How does a small binding domain hold a surface that changes character every few residues? The target is pyridoxamine 5'-phosphate oxidase from Actinomyces, perhaps only one domain of it, an enzyme that makes the active form of vitamin B6. The site offers basic side chains, a greasy patch, a row of threonines and an acidic loop, all close together. A binder has to answer charge with opposite charge, and grease with grease, without putting either in the wrong place. The binder here is a nanobody, which reaches the target mainly through three loops. The structures and the effects on binding below are all computed: plausible guesses from modelling, not measurements.

The target sequence: MRAVPDSVAAYNSALPSVRDLVAPGTTVLFTTIDSEGPHTRPVLTQPDPAGRADHVGVLTTRTAHKIEQINGDARVTLAGPTPAPHTGWFSCTASAAVEDVPEAMGGPDVVRIDLTLTSGRVWTVYSSAPRDNEVHEIPIV
The starting nanobody: QVQLVESGGALVQPGGSLRLSCAASGFPVRLYIMRWYRQAPGKEREWVAGMDPAEGVTSYEDSVKGRFTISRDDARNTVYLQMNSLKPEDTAVYYCNVLLLGEYWGQGTQVTVSS

Backbone model:
Amino acid sequence: MRAVPDSVAAYNSALPSVRDLVAPGTTVLFTTIDSEGPHTRPVLTQPDPAGRADHVGVLTTRTAHKIEQINGDARVTLAGPTPAPHTGWFSCTASAAVEDVPEAMGGPDVVRIDLTLTSGRVWTVYSSAPRDNEVHEIPIV
Amino acid sequence: QVQLVESGGALVQPGGSLRLSCAASGFPVRLYIMRWYRQAPGKEREWVAGMDPAEGVTSYEDSVKGRFTISRDDARNTVYLQMNSLKPEDTAVYYCNVLLLGEYWGQGTQVTVSS
Repeated sequence: MRAVPDSVAAYNSALPSVRDLVAPGTTVLFTTIDSEGPHTRPVLTQPDPAGRADHVGVLTTRTAHKIEQINGDARVTLAGPTPAPHTGWFSCTASAAVEDVPEAMGGPDVVRIDLTLTSGRVWTVYSSAPRDNEVHEIPIV
Repeated sequence: QVQLVESGGALVQPGGSLRLSCAASGFPVRLYIMRWYRQAPGKEREWVAGMDPAEGVTSYEDSVKGRFTISRDDARNTVYLQMNSLKPEDTAVYYCNVLLLGEYWGQGTQVTVSS
């Protein structure tokens, strides 16, 4: 068991789920894979229309490079800073599937990427102590 | 609060050019899908062009490909539509649109292509 300061112990005892970290309306770094390797860009997470707690969406244009990449390899990751009041970073894995959206969502140019969340980790960073790099597996929900 | 204000619409002759601007506030244009739509008299609003924020990938309705270009200026938080080789059928009110957790629209700017 690693020793931590009180502020970091409090943070760790209240660790977020993956769902919390990528809740709809969160800007995250989204990584897709193709034969040239990983490609990362920011995306805004969207609600799951069926309300499934282990799913979030991404809206993108139908011609975006990430669509072709996902069609070739559905393995993706999401990453970013932990939201206030926490100090840290997260990374999670998901399986991606491209879906059509209703016409009311913005016409012919937009598709939804459905993300089924599969795992997640947080790295804690302390403002006053050199105890960063603690890695914790976190629940999906 | 999210706000979109279009400008640059004008009366132009066939073959002419215009550049429309969409000044955005309340969100950074570089992070969201930005689109242009248009609505001709008596017709439904139709999609014209869109831009994937992170990859800079653009898409266009077939009738405007090669003539229209969507672009953005992140420092000014503004999206543009450069319209070249204008035709009478391009006459419409042009609207800027952003996809956040819902759609937001500007008030529109009138483009009229006539001799």

Residues are numbered sequentially along each chain. How does the starting design sit? In the model, the first loop lays binder I33 against target L59 and T60, while binder R35 pairs with target D109. In the second loop, binder D52 and E55 face target K66, and E55 also reaches R41. The third loop places binder L99 on L59 and V110, and L101 on G25 and Q46. Each round edits the incumbent, the best design so far.

What happens to predicted affinity for the target when Y32F/L101N/E103L is introduced into the binder? Y32 packs on target L44, L101 lies against G25 and Q46, and E103, late in the third loop, only grazes A104 and M105.

Predicted affinity falls, and the incumbent stays. The model settles on no reliable placement for the new side chains. Putting polar N101 where a greasy leucine sat may contribute, but three edits came together and the blame can't be divided.

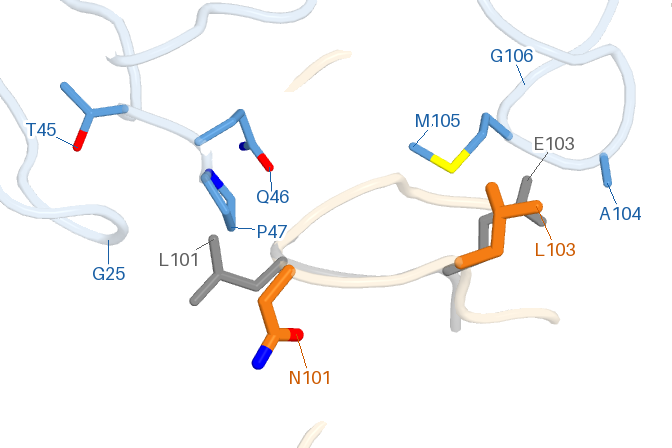
L101N and E103L near target residues G25, Q46, A104 and M105, with the old side chains gray, the new ones orange and the target's residues blue. Only one of the repeated predictions is pictured each time, with dashes for its possible hydrogen bonds; only those that persist from model to model count as bonds in the text.

I was wondering whether you might tell me if the L100R change makes this binder a weaker binder of the target. L100 is in the third loop, and its backbone, not its side chain, hydrogen-bonds to target Q46.

Not weaker, just about equivalent by prediction, so L100 stays. R100 keeps the same backbone hydrogen bond. That bond doesn't depend on the side chain, which probably explains why so little changes.

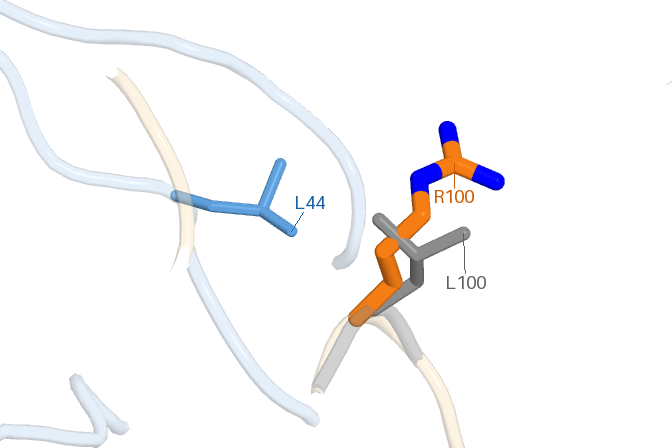
L100R, shown beside target L44.

Is the effect of I33R on predicted affinity positive, negative, or null? I33 packs on target L59 and T60 from the first loop.

Negative, and by a large margin; the edit is dropped. R33 has no dependable modelled position. A likely reason is that a charged side chain is costly to bury where a greasy one used to rest.

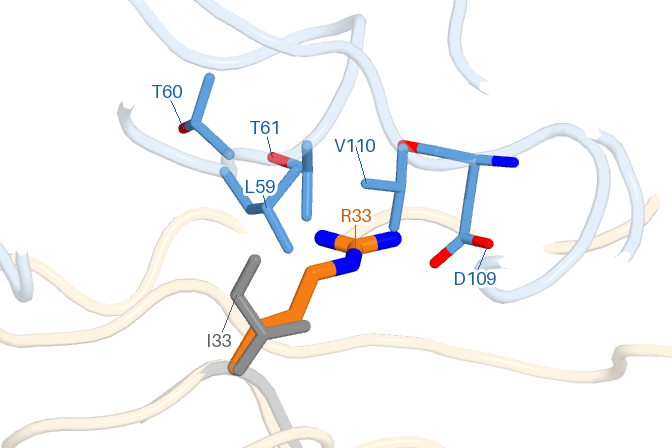
I33R laid onto the earlier design's pose, near target L59, T60, T61, D109 and V110.

What happens to predicted affinity when I33T/E55G/L101I goes into the binder? I33 and L101 make the greasy contacts already described. E55, in the second loop, forms salt bridges with target R41 and K66, and its side chain hydrogen-bonds to the backbone of H65 and K66.

It falls a long way, and the incumbent is unchanged. None of the three replacements can be placed with confidence. Glycine has no side chain with which to replace E55's charge, a plausible part of the loss, though the round can't separate it from the other two edits.

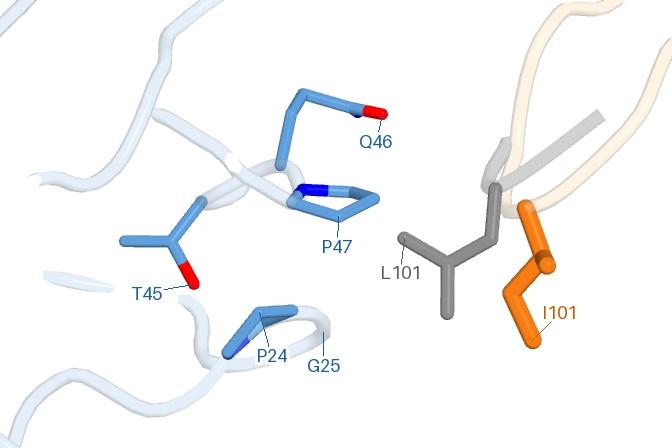
L101I laid onto the earlier design's pose, near target P24, G25, T45, Q46 and P47.

Might you tell me whether E103I makes this a weaker binder of the target? E103 brushes A104 and M105 and makes no firm contact.

Not weaker; stronger, in fact, by prediction, and I103 joins the incumbent. I103 touches A104 and M105 lightly and now reaches G106 too, while I33 loses its packing on L59. A greasy side chain probably suits these largely nonpolar neighbors better than a charged one.

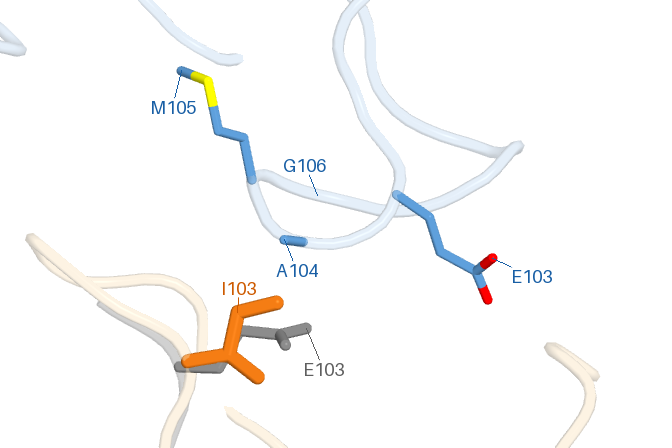
E103I, with target E103, A104, M105 and G106.

Is the effect of L100K on predicted affinity positive, negative, or null? The edit returns to position 100, where the backbone still bonds to target Q46, but now in a binder carrying I103.

Positive, so K100 is carried forward. The backbone hydrogen bond to Q46 is unchanged, and E55 loses its packing on K66. These contacts don't explain the predicted gain.

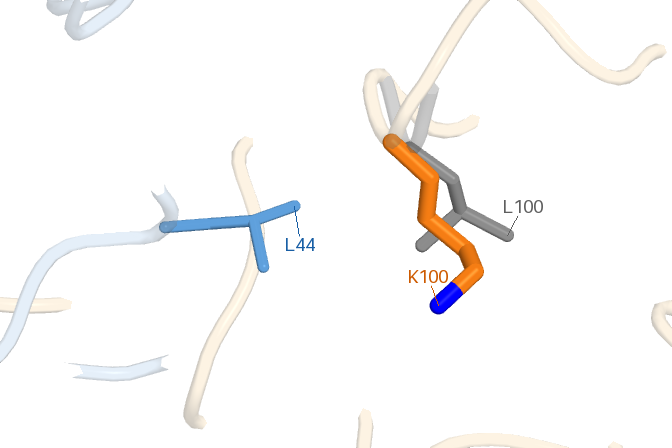
L100K, shown beside target L44.

What happens to predicted affinity when I33N is introduced? In the present incumbent, I33 packs on target T60 and T61.

It drops far, and I33 stays. The model finds no trustworthy placement for N33. Asparagine is uncharged, so charge alone can't be what this position rejects; the loss of greasy surface is the likelier common thread with I33R.

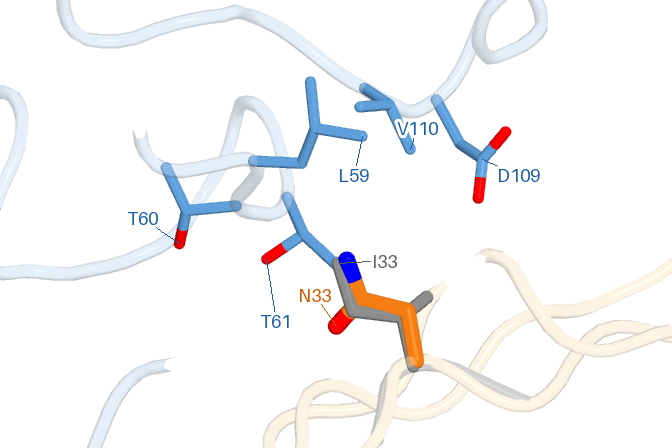
I33N laid onto the earlier design's pose, near target L59, T60, T61, D109 and V110.

Does I103E, which restores the original glutamate, make this binder a weaker one? I103 lies lightly against target A104, M105 and G106.

Yes, much weaker by prediction, so I103 is kept. E103 grazes the same three residues, and I33 even gains packing on L59 and V110 while losing T61. Similar contacts with a worse result suggest that the character of the side chain matters here, with charge a poor match for nonpolar neighbors.

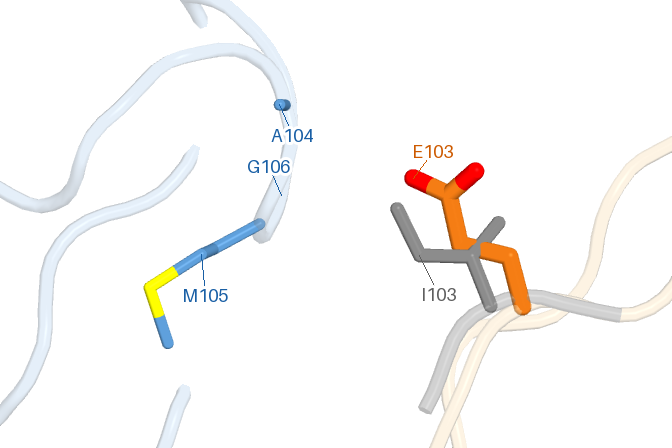
I103E, with target A104, M105 and G106.

Is the effect of R35N on predicted affinity positive, negative, or null? R35, in the first loop, forms a salt bridge with target D109, and its side chain hydrogen-bonds to the backbone of G106.

Negative, and strongly so; R35 remains. N35 has no confident position in the model. Asparagine is shorter and carries no charge, so it can't replace the salt bridge to D109, which is probably the main cost.

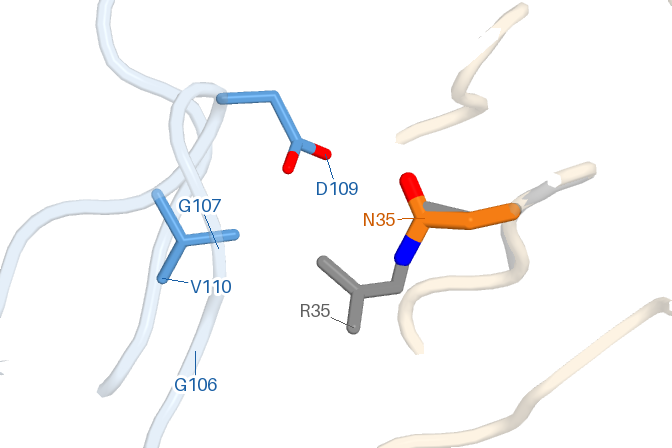
R35N laid onto the earlier design's pose, near target G106, G107, D109 and V110.

What happens to predicted affinity when D52Y is introduced? D52, in the second loop, forms a salt bridge with target K66, hydrogen-bonds to T60 and T61, and packs on T61.

It falls heavily, and the edit is discarded. Y52 can't be placed reliably. Tyrosine is much bulkier and lacks the negative charge that met K66, which likely accounts for the loss.

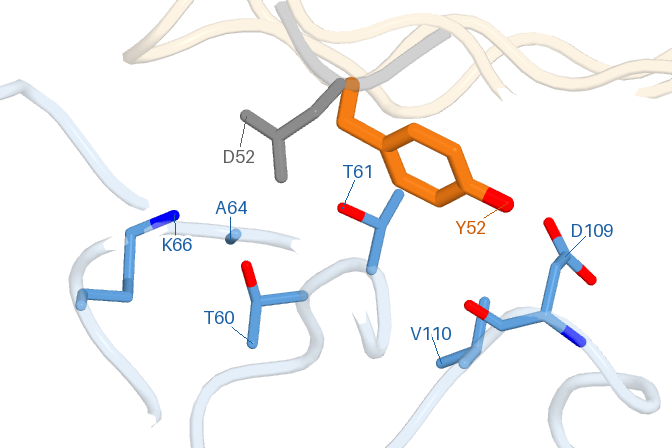
D52Y laid onto the earlier design's pose, near target T60, T61, A64, K66, D109 and V110.

And would you say that D52E, at the same position, makes the binder weaker?

Not weaker, just about equivalent by prediction, though the incumbent keeps D52. E52 retains the salt bridge with K66 and the packing on T61, but not the hydrogen bonds to T60 and T61. The shared negative charge is probably what lets either acid serve.

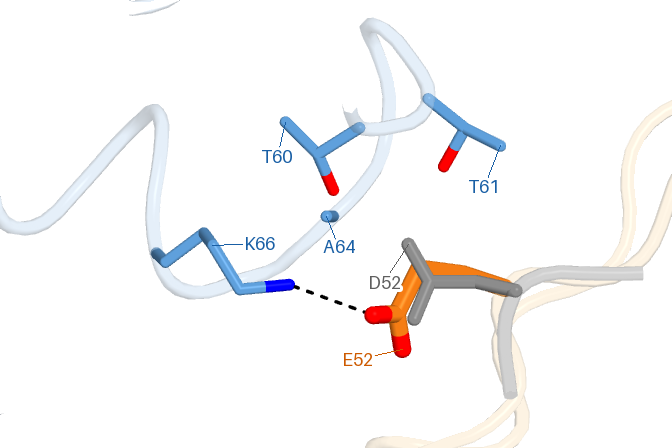
D52E, with target T60, T61, A64 and K66.

Is the effect of G50E on predicted affinity positive, negative, or null? G50 opens the second loop and comes only lightly into contact with target D109.

Negative, by a wide margin, so G50 stays. E50 has no settled place in the model. A larger, negatively charged side chain close to the acidic D109 would be expected to be unwelcome.

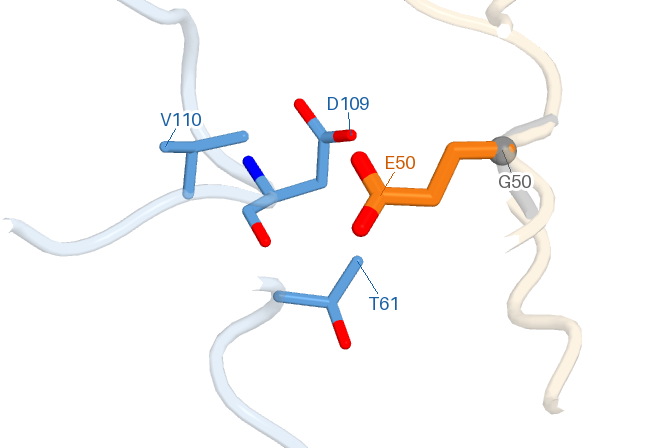
G50E laid onto the earlier design's pose, near target T61, D109 and V110.

What happens to predicted affinity when P53D/K100R/G102A is introduced? P53 and G102 have no steady contact with the target, and K100 offers its backbone bond to Q46.

It rises, and all three edits enter the incumbent. D53 forms a new salt bridge with target K66, R100 keeps the backbone bond, and A102 still touches nothing steadily. Opposite charges meeting at K66 may help, but the gain belongs to the set, not to any one edit.

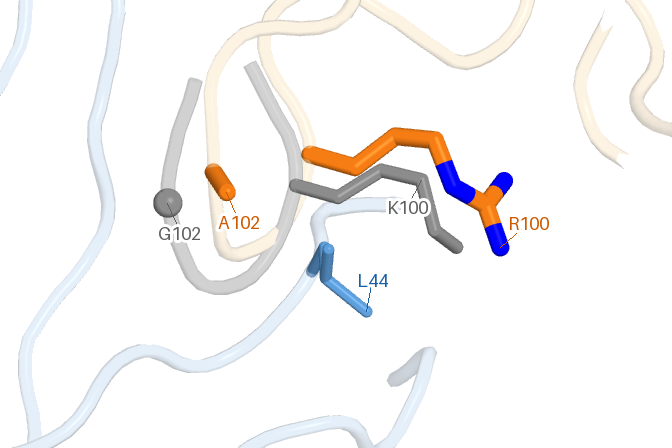
K100R and G102A, shown beside target L44.

Could you tell me whether A54E makes this a weaker binder? A54 packs on target R41 and P42 from the second loop.

Yes, weaker by prediction, and A54 is retained. Yet E54 gains salt bridges with R41 and K66 and hydrogen bonds to the backbone of H65 and K66, while D52 loses its hydrogen bonds to T60 and T61. One more acid beside D52, D53 and E55 may add more repulsion than attraction.

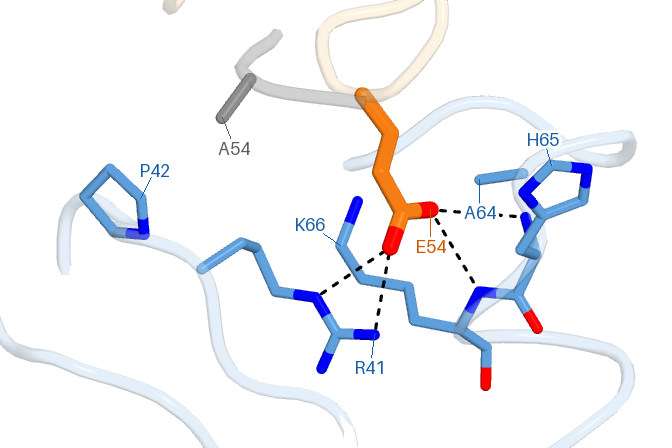
A54E, with target R41, P42, A64, H65 and K66.

Is the effect of R35M/A54L/V57T on predicted affinity positive, negative, or null? R35 holds D109, A54 packs on R41 and P42, and V57 packs on T63, A64 and H65.

Negative, and by a large margin; none of the three is kept. No new side chain has a reliable position. Uncharged methionine can't pair with D109, a likely contributor, but the other two edits may share the blame.

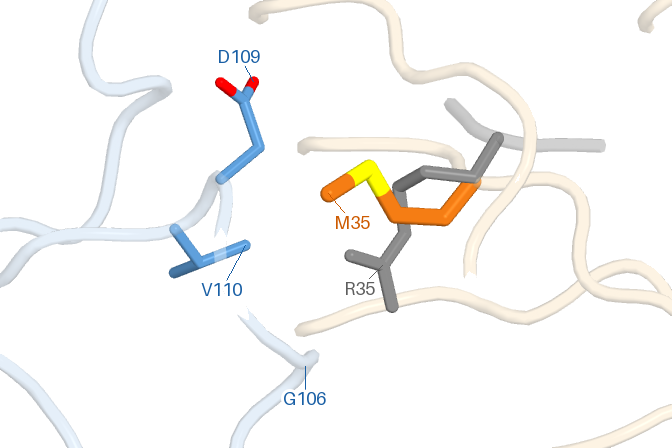
R35M, near target G106, D109 and V110.

Which design is best, then? It is the incumbent formed by P53D/K100R/G102A, which differs from the start by P53D, L100R, G102A and E103I. It is predicted to bind far better than the start, with moderate confidence in its modelled interface.

The final sequence: QVQLVESGGALVQPGGSLRLSCAASGFPVRLYIMRWYRQAPGKEREWVAGMDDAEGVTSYEDSVKGRFTISRDDARNTVYLQMNSLKPEDTAVYYCNVLRLAIYWGQGTQVTVSS

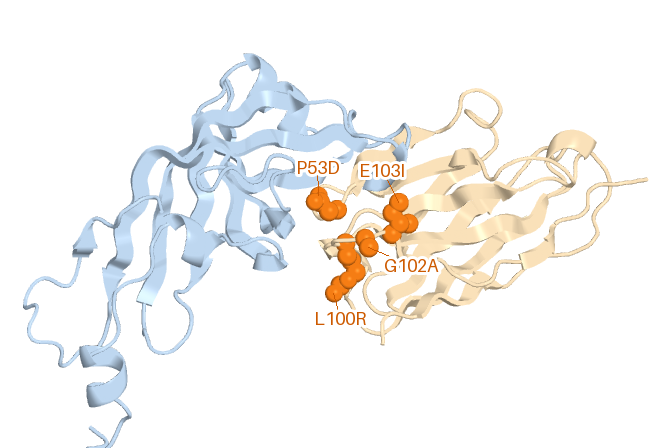
The whole final complex, target pale blue and binder pale orange, with the side chains that differ from the start as orange spheres.

What does this target want from a binder? The predictions favor a greasy side chain at 33, against L59, T60 and T61; arginine and asparagine both fare far worse there. They favor arginine at 35 to meet D109, and an acid at 52 to meet K66, with aspartate and glutamate about equal. At 103, isoleucine is preferred to glutamate beside A104, M105 and G106.

Small residues suit 50 and 54: glutamate is costly at both, even where it gains contacts. Position 100 tolerates leucine, lysine and arginine, since its backbone makes the bond to Q46. Lysine improved on leucine once I103 was present, while the final arginine arrived with other edits. The benefit of D53 is likewise unproven on its own.

E55, V57, Y32 and L101 make sensible contacts, but were changed only in groups, so their separate worth stays open. What to avoid is clearer: polar or charged groups at 33, loss of charge at 35 or 52, and extra acids placed near D109 or crowded around K66.